How does an antibody grip a loop that offers few side chains to hold? On the DUF6966 domain-containing protein from Rhodopirellula sallentina, the site centered on a glycine-rich loop bearing one methionine, flanked by helices and aromatic residues. Such a surface presents greasy patches alongside backbone groups that pay a price for leaving water.

The target sequence: MNPEHRAAQLQTLIERLRRLVPILTADADCVWARHFANCLHRAETFADGFTQDDLNGLSSSVMSVYGGMGSFNDYVAYGAGGRPVDGFAGLCGDVYDAALNLRVIEAQP

The starting antibody Fv: VH: EVQLQQSGAELVKPGASVKISCKASGYTFTSLNMNWVKQSRGKSLEWIGYINPDYGITNYNQRFKGKATLTVDKSSSTAYIQLNSLTSEDSAVYYCARVQIKKGKMDSYWGQGTSVTVSS VL: DIVMTQTTSSLSASLGDRVTISCRASQDISDKLNWYQQKPDGTVKLLLYYADNLSSGVPSRFSGSGSGTDYSLTISNLEPEDIATYYCQQSGGFPSTFGGGTKLEIK

Predicted complex (target, then binder):
């Protein structure tokens, strides 16, 4: 995978996180808001250059809270009017997929 | 009130397939993932995976990839699990479960369970 | 997979007693430890989430403690409705996994 493709994949994750983090931060009770904000900050520091190890580490960090039943997978975001945020589950999935696309998982012998 | 009503018990032959339904009511079906859990006789619970009803996005425990297929019908607020190529190891009670984490609080609701018996 | 171990599979106690059920994770799960109750009829309820938070409608005689890899559920002042099997479950790592369960019987 060439460097331009990897840089585009990183920008996709940054874009998704820039949409996610404000939604989580608006919820004072969200235990994942700081985690994703840190992930966004890390991703933004890579804009000037990165290694594949940097991208793998970022990917692992983002994906670490998607633990299945009882994890971030079951978090529900609500807007100011107490209504669910439209498209929130899709956004969470998009963040996961963008993080997964950064990984190079070496085939094990 | 939140309810998850599962389809009835199944007695099936090895090699067959079975499809279990889980009809949801009392909440916005598309707002939350639906989880599926297997409980074999005399054994613990195993998380199978979840499906997001809004986009149909699934995530499976690797142990169940190829065995289980999760789907939804949004118009009837119903989630499904299909189990393929059944063996005696698939005999179990299967639960659907909905978990919600909202405003720092977690709640869950489980269906009543569906018994699947695979016999020759 | 993160292995969840409940070394006590069965426990007998008297009404009014205080019991403690243990659960150990094979690695640190960052307090992402939940407790479920399964009644004899198969009904499953969330009791506690993230180590020590009571789920809605759960009596205060249920409490949780622990961190890292070691967790416990305490039931004080046992009542007849507490006859059940208790499962720990971790949601700190994929895939989510359950302990083997502890069956509570009342003498």
């Amino acid at each position: 995978m060439n460097p331009e493709h990897r840089a585009a994949q990183l920008q996709t994750l940054i874009e998704r996180l820039r949409r996610l983090v404000p939604i989580l931060t608006a919820d004072a009770d969200c235990v994942w808001a700081r985690h994703f904000a840190n992930c966004l900050h890390r991703a933004e520091t890579f804009a000037d250059g990165f290694t594949q190890d940097d991208l793998n580490g970022l990917s692992s960090s983002v994906m670490s809270v998607y633990g299945g039943m009882g994890s971030f997978n079951d978090y529900v975001a609500y807007g100011a009017g107490g209504r669910p945020v439209d498209g929130f589950a899709g956004l969470c999935g998009d963040v996961y997929d963008a993080a997964l696309n950064l990984r190079v998982i070496e085939a094990q012998p | 009130e939140v309810q998850l009503q599962q389809s009835g018990a199944e007695l099936v032959k090895p090699g067959a397939s079975v499809k279990i339904s889980c009809k949801a009511s009392g909440y916005t079906f598309t707002s939350l993932n639906m989880n599926w859990v297997k409980q074999s006789r005399g054994k613990s619970l195993e998380w199978i995976g979840y499906i997001n009803p809004d986009y149909g996005i699934t995530n499976y425990n690797q142990r169940f990839k190829g065995k289980a297929t999760l789907t939804v019908d949004k118009s009837s607020s119903t989630a499904y699990i299909q189990l393929n190529s059944l063996t005696s190891e698939d005999s179990a009670v299967y639960y659907c479960a909905r978990v919600q984490i909202k405003k720092g609080k977690m709640d869950s609701y489980w269906g009543q369970g569906t018994s699947v018996t695979v016999s020759s | 997979d993160i292995v969840m171990t409940q070394t006590t599979s069965s426990l007998s106690a008297s009404l009014g007693d205080r019991v403690t059920i243990s659960c150990r994770a094979s690695q640190d799960i960052s307090d992402k430890l939940n407790w479920y109750q399964q009644k004899p009829d198969g009904t499953v309820k969330l009791l506690l989430y993230y180590a020590d938070n009571l789920s809605s409608g759960v009596p205060s005689r249920f409490s949780g403690s622990g961190s890292g890899t070691d967790y416990s559920l305490t039931i004080s002042n046992l009542e007849p409705e507490d006859i059940a099997t208790y499962y720990c479950q971790q949601s700190g790592g994929f895939p989510s996994t359950f302990g083997g369960g502890t069956k509570l019987e009342i003498k």

Nothing was measured here, and all structures and binding effects came from computation. Numbering runs sequentially along each chain. Antibody positions are labeled heavy or light, and unlabeled residues belong to the target. Each mutant was built on and compared with the reference, the best design up to that point.

## Heavy 31 and 102

Heavy Ser31Leu/Lys102Arg replaced a serine that grazed Val76 and a lysine lying against Tyr78. The pair was predicted to boost binding and became the reference. Heavy Leu31 settled against Val76 and Pro84, while heavy Arg102 stayed on Tyr78. Extra nonpolar contact plausibly helped, though neither mutation was tested alone.

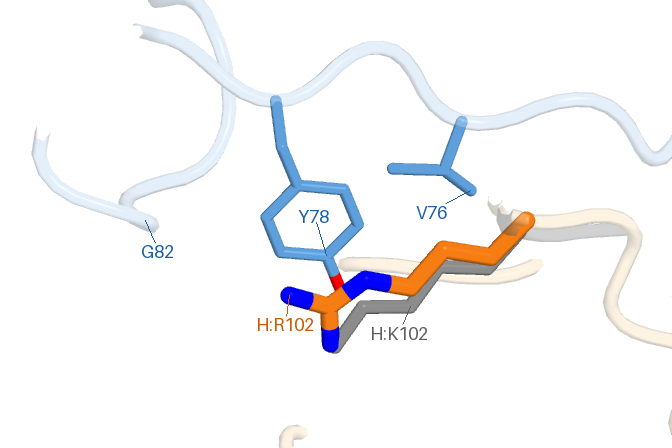
Heavy Lys102Arg near Val76 and Tyr78, with the old side chain gray, the new one orange and target residues blue. Dashes in these pictures mark polar contacts in a single prediction; some don't hold up in repeat predictions, and the text doesn't count them.

## Heavy 31 and 101

Heavy Leu31Ser/Ile101Tyr removed that leucine and an isoleucine that touched Trp32, Asp74 and Tyr75 and paired backbones with Asp74 and Val76. This was expected to reduce affinity. The tyrosine reached the Asp29 backbone, but the original backbone pairing vanished, and the serine lost Val76. Either loss could have mattered.

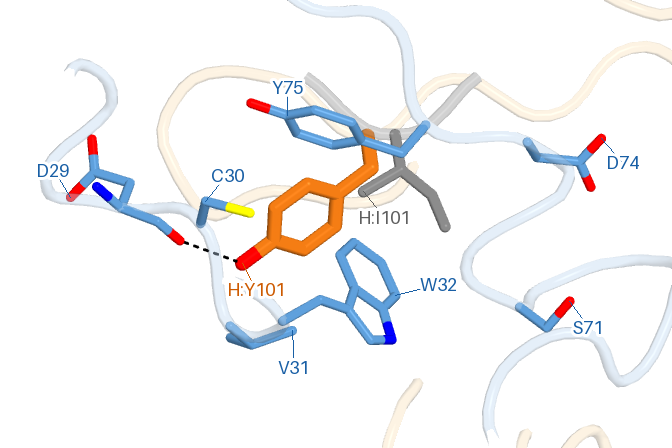
Heavy Ile101Tyr with Asp29, Trp32, Asp74 and Tyr75.

## Heavy 101 and 104

Heavy Ile101Val/Gly104Leu shortened the same isoleucine and replaced a glycine skimming Asp29. The prediction was a sharp drop in binding. The valine preserved the contacts, and the leucine met Asp29 and Val31. With little visibly lost, the CDR-H3 loop may have needed its flexible glycine.

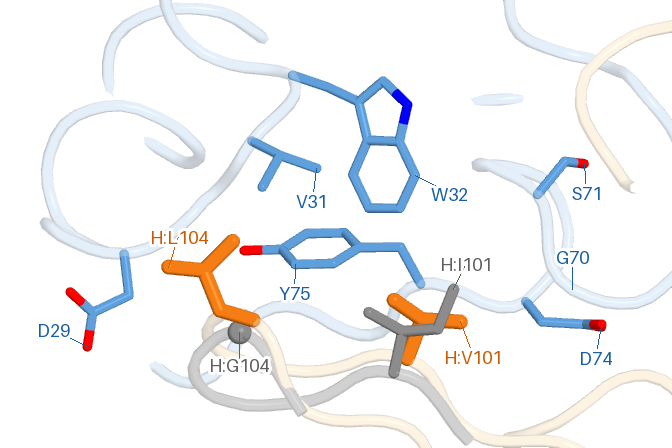
Heavy Ile101Val/Gly104Leu with Asp29, Val31, Trp32 and Asp74.

## Heavy 52 and light 91

Heavy Asn52Met and light Ser91Val altered an asparagine just reaching Ala89 and a serine hydrogen-bonded to the Gly70 backbone. Together they were predicted to be highly damaging. The methionine rested on Ala89, but valine cannot replace a hydroxyl, and light Tyr50 lost its bond to Gly70 too. Unpartnered backbone was a likely cost.

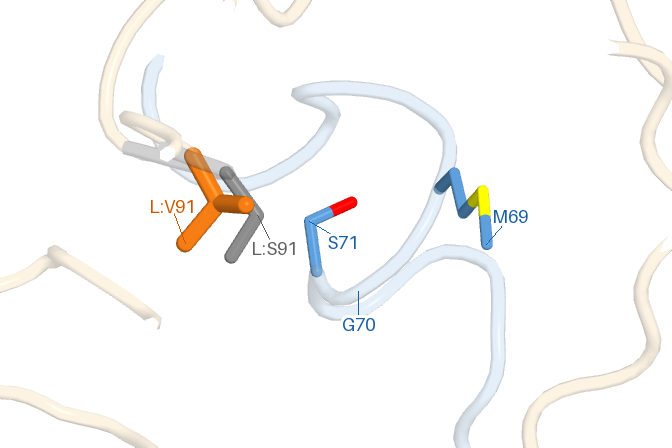
Light Ser91Val beside Met69, Gly70 and Ser71.

## Heavy 55

Heavy Tyr55Arg exchanged a ring lying over Ala89 and Gly90 for a long, charged side chain. It was expected to enhance affinity and was carried forward. The arginine hydrogen-bonded to the Gly90 backbone and formed a salt bridge with Asp94, suggesting that this acidic helix suited a positive partner.

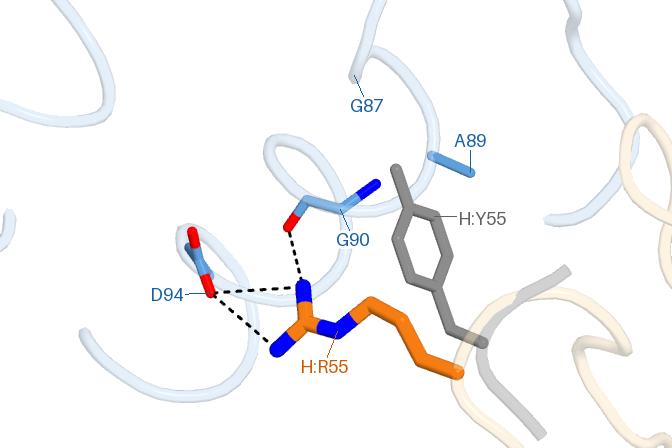
Heavy Tyr55Arg with Ala89, Gly90 and Asp94.

## Heavy 35 and 100, light 91 and 96

Heavy Asn35Ser/Gln100Ala came with light Ser91Asp/Ser96Thr. Heavy Asn35 had touched Met69 and heavy Gln100 had brushed Asp74, Val76 and Tyr78, while the light serines bonded to backbone at Gly67, Met69 and Gly70.

The set was predicted to be advantageous and became the reference. Light Asp91 bonded to the backbone of Met69, Gly70 and Ser71, plus the Ser71 side chain. Light Thr96 kept the backbone pairing with Gly67, and heavy Val37 joined the packing around Met69. A carboxylate can accept bonds from several backbone NH groups, an appealing explanation, although all four mutations share the credit.

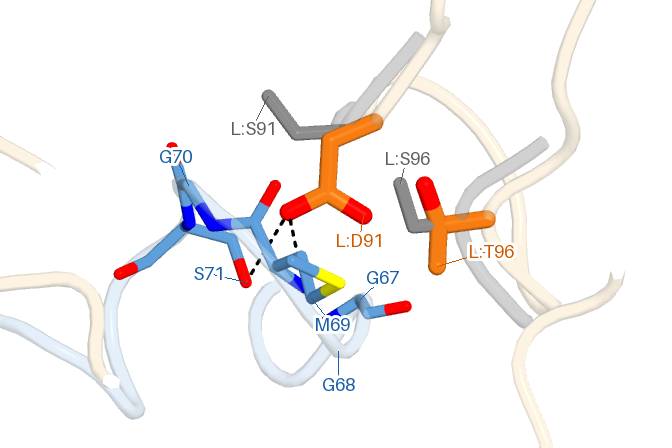
Light Ser91Asp/Ser96Thr along the loop from Gly67 to Ser71.

## Heavy 59 and 101

Heavy Asn59Val/Ile101Gly replaced an asparagine bonded to Tyr96 and the isoleucine, now touching Trp32, Gly70, Ser71 and Asp74. Binding was predicted to diminish greatly. The valine lost Tyr96, and the glycine kept only its backbone bonds, so backbone pairing alone was apparently insufficient.

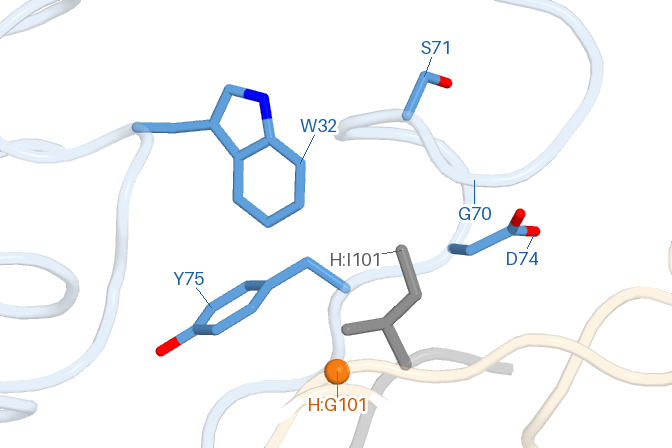
Heavy Ile101Gly with Trp32, Gly70, Ser71 and Asp74.

## Heavy 31 and 52

Heavy Leu31Ile/Asn52Ser changed the leucine on Val76 and Pro84 and an asparagine now bonded to the Ala89 backbone. This was expected to hurt. Both replacements made only glancing contact, and the serine was probably too short to keep the hydrogen bond.

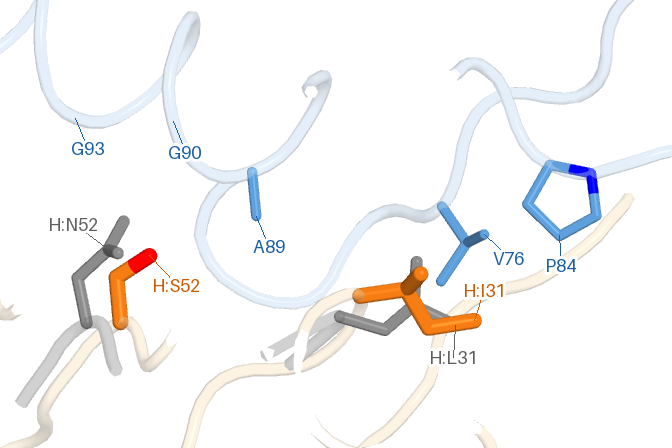
Heavy Leu31Ile/Asn52Ser with Val76, Pro84 and Ala89.

## Heavy 54 and light 91

Heavy Asp54His and light Asp91Met replaced two backbone-binding aspartates, one at Gly90 and one along the glycine-rich loop. A large reduction in affinity was expected. The histidine made no lasting contact, and the methionine touched Gly70 and Ser71 without hydrogen bonds. Packing seemed a poor substitute for polar anchoring.

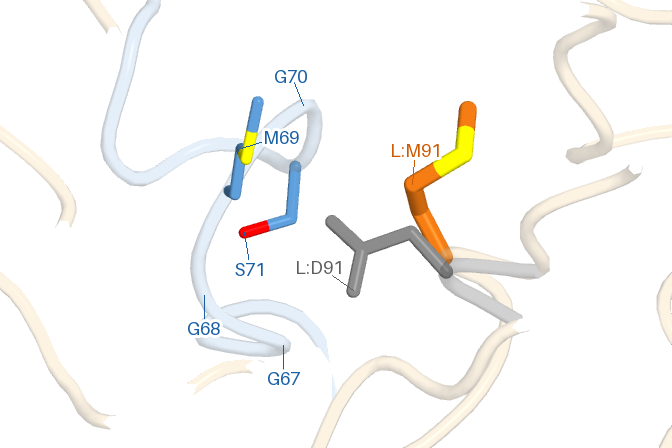
Light Asp91Met beside Met69, Gly70 and Ser71.

## Heavy 32, 33 and 50, light 91

Heavy Leu32Tyr/Asn33Arg/Tyr50Lys accompanied light Asp91Ser. The old heavy residues had touched, in order, Val76, the Asn73 backbone, and Gly68 with Asn73, while the aspartate held the loop. The combination was predicted to be severely damaging. New bonds reached Tyr78 and the Tyr75 backbone, but the lysine lost Gly68 and the serine bonded only to Gly70. The gains apparently could not offset a looser hold on the loop.

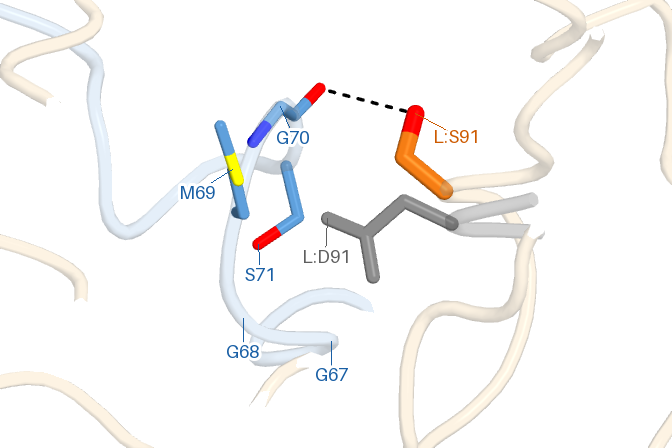
Light Asp91Ser along the loop from Gly67 to Ser71.

## Heavy 50 and light 91

Heavy Tyr50Lys and light Asp91Ser were then tried by themselves, again replacing the ring on Gly68 and Asn73 and the loop-binding carboxylate. They were predicted to diminish binding, though less drastically. The same loop contacts disappeared, and the milder result suggested that heavy Leu32Tyr/Asn33Arg had added harm despite its new bonds.

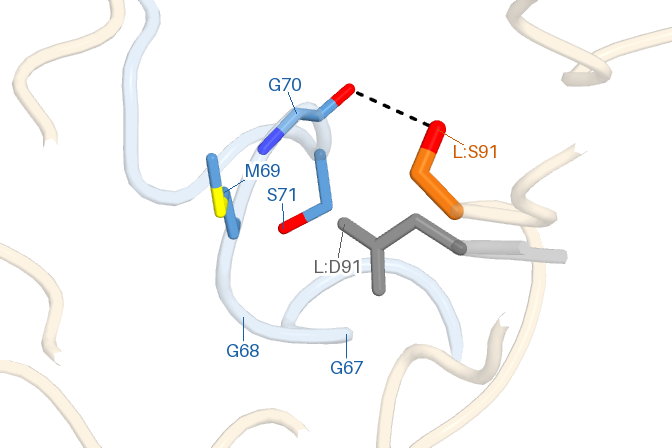
Light Asp91Ser with Met69, Gly70 and Ser71.

## Heavy 50, 57, 99 and 102

Heavy Tyr50Thr/Ile57Arg/Val99Lys/Arg102Trp changed residues touching, respectively, Gly68 and Asn73, Gly93 and Asp97, Met69 and Asp74, and Val76 and Tyr78. The mutant was expected to hurt badly. The model could not place it reliably, so contacts offered no explanation, though burying a lysine beside Met69 could be costly.

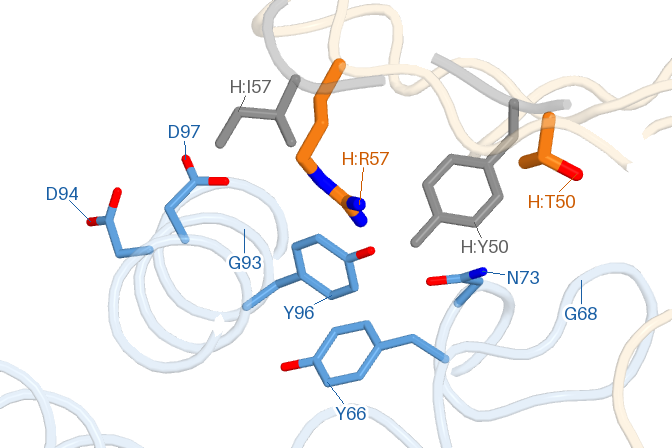
Heavy Tyr50Thr/Ile57Arg with Gly68, Asn73, Gly93 and Asp97.

## Light 34

Light Asn34Tyr enlarged a residue at the fringe of Met69. This single mutation was expected to reduce affinity steeply. The tyrosine bonded to the Gly70 backbone, but heavy Val37, heavy Tyr50 and heavy Ile101 each lost a contact with the loop. The ring probably crowded it out of position.

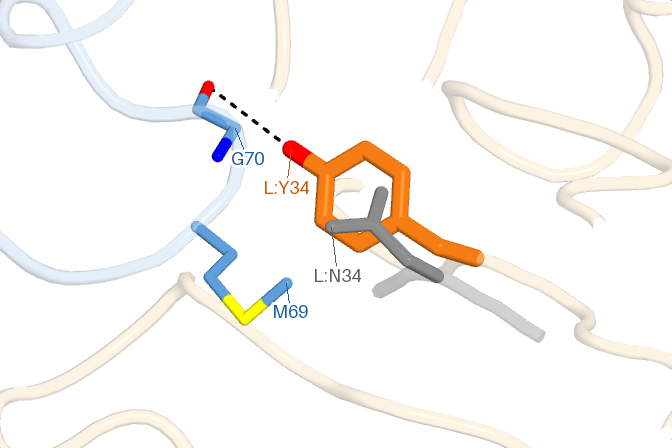
Light Asn34Tyr beside Met69 and Gly70.

## Heavy 35, 55 and 104, light 94

Heavy Ser35Thr/Arg55Gly/Gly104Asp and light Phe94Arg altered the serine on Met69, the arginine paired with Asp94, the glycine near Asp29 and a ring on Gly67. Predicted binding fell heavily. The threonine kept Met69 and light Arg94 bonded to Tyr96, but the salt bridge and the Gly67 cover were gone, both plausible causes.

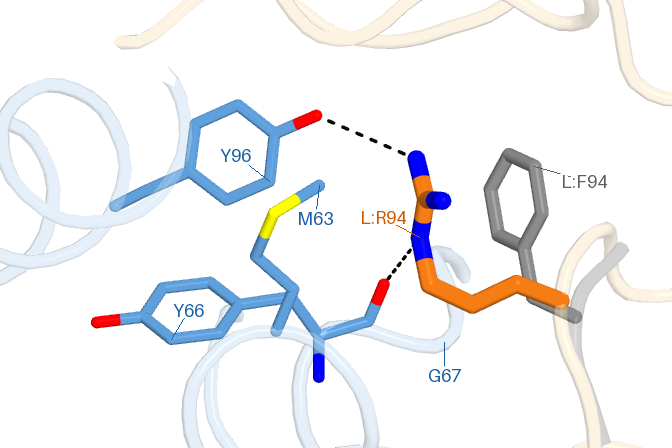
Light Phe94Arg with Tyr66, Gly67 and Tyr96.

## Heavy 31 and 97

Heavy Leu31Val/Ala97Gly trimmed the leucine on Val76 and Pro84 and an alanine marginally touching Met69. The pair was predicted to be tolerated, with no clear change, and the reference stood. The valine kept Val76 and the glycine lost contact, suggesting that touching Pro84 was dispensable.

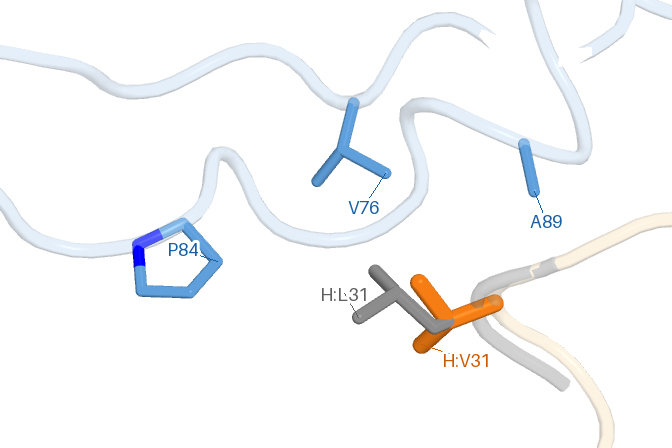
Heavy Leu31Val with Val76, Pro84 and Ala89.

## Heavy 54, 101 and 102, light 50

Heavy Asp54Gln/Ile101Asn/Arg102Tyr and light Tyr50Val replaced the isoleucine on Trp32 and three residues bonded to Gly90, Tyr78 and Gly70. Affinity was expected to fall substantially. No trustworthy binding arrangement emerged, leaving the cause unresolved.

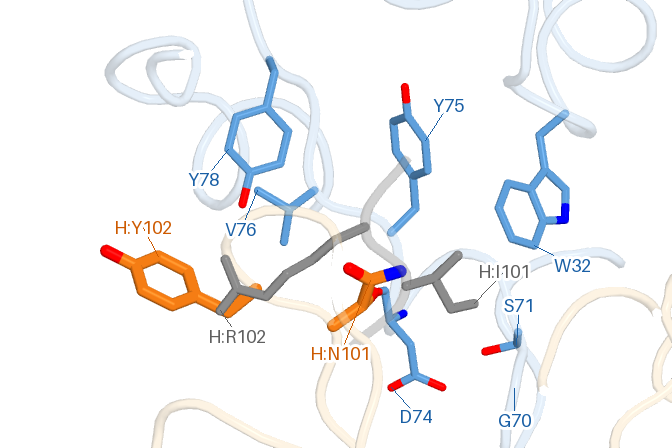
Heavy Ile101Asn/Arg102Tyr with Trp32, Asp74, Val76 and Tyr78.

## Heavy 100 and light 94

Heavy Ala100Pro and light Phe94Lys changed an alanine grazing Asp74 and the ring on Gly67. This was predicted to be very damaging. The lysine turned toward Met63 and Ser64, and the proline's neighbors, heavy Val99 and heavy Ile101, each lost a contact. Uncovering Gly67 or distorting CDR-H3 could explain it.

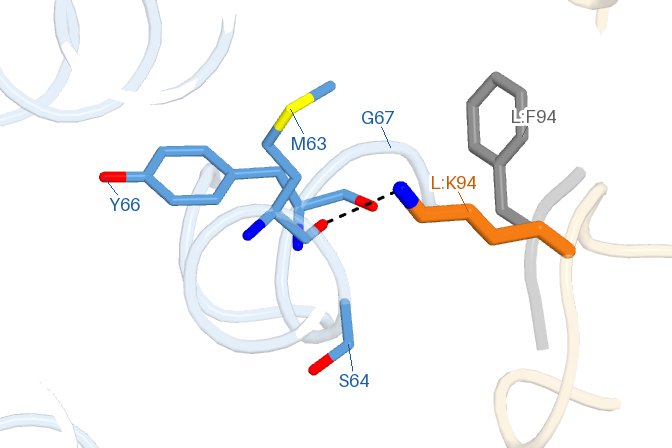
Light Phe94Lys with Met63, Ser64 and Gly67.

## Heavy 54 and 101, light 50 and 95

Heavy Asp54Val/Ile101Pro and light Tyr50Arg/Pro95Leu replaced partners of the Gly90, Asp74, Val76 and Gly70 backbones, plus a proline near Gly67. They were predicted to diminish binding severely, and the complex was too uncertain to interpret. Proline lacks a backbone NH, which may have disrupted the pairing at heavy 101.

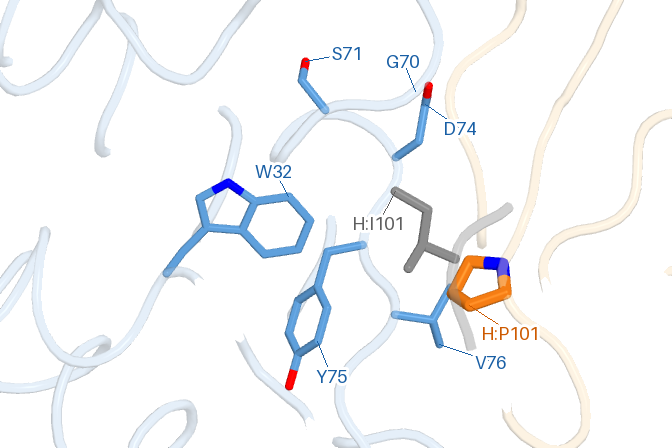
Heavy Ile101Pro, overlaid on the earlier design's pose, with Trp32, Asp74 and Val76.

## What the target wants

The best design carried heavy Ser31Leu/Asn35Ser/Tyr55Arg/Gln100Ala/Lys102Arg and light Ser91Asp/Ser96Thr. It was predicted to bind far better than the start, with a confidently modelled interface.

Its sequence: VH: EVQLQQSGAELVKPGASVKISCKASGYTFTLLNMSWVKQSRGKSLEWIGYINPDRGITNYNQRFKGKATLTVDKSSSTAYIQLNSLTSEDSAVYYCARVAIRKGKMDSYWGQGTSVTVSS VL: DIVMTQTTSSLSASLGDRVTISCRASQDISDKLNWYQQKPDGTVKLLLYYADNLSSGVPSRFSGSGSGTDYSLTISNLEPEDIATYYCQQDGGFPTTFGGGTKLEIK

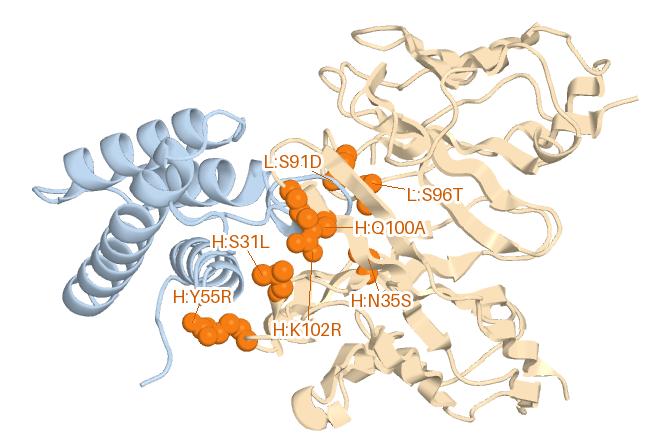
The final complex, with the target pale blue, the binder pale orange and side chains that differ from the start as orange spheres.

The predictions favored polar partners for exposed backbone: aspartate at light 91 for the glycine-rich loop, supported by light Tyr50, Gln89 and Thr96, with heavy Asn52 and heavy Asp54 at Ala89 and Gly90. Met69 sat among heavy Ser35, Val37, Trp47, Val99 and Trp110, while rings at heavy 50 and light 94 covered the loop's glycines. Isoleucine at heavy 101 combined backbone pairing with packing against Trp32. Farther out, the models favored arginine at heavy 55 facing Asp94 and accepted leucine or valine at heavy 31 beside Val76.

They argued against bulk at light 34 and, less certainly because mutations came in groups, against nonpolar residues at light 91, positive charges in place of those two rings, and replacing heavy Ile101 or heavy Gly104. New contacts seldom compensated for disturbing the hold on the glycine-rich loop.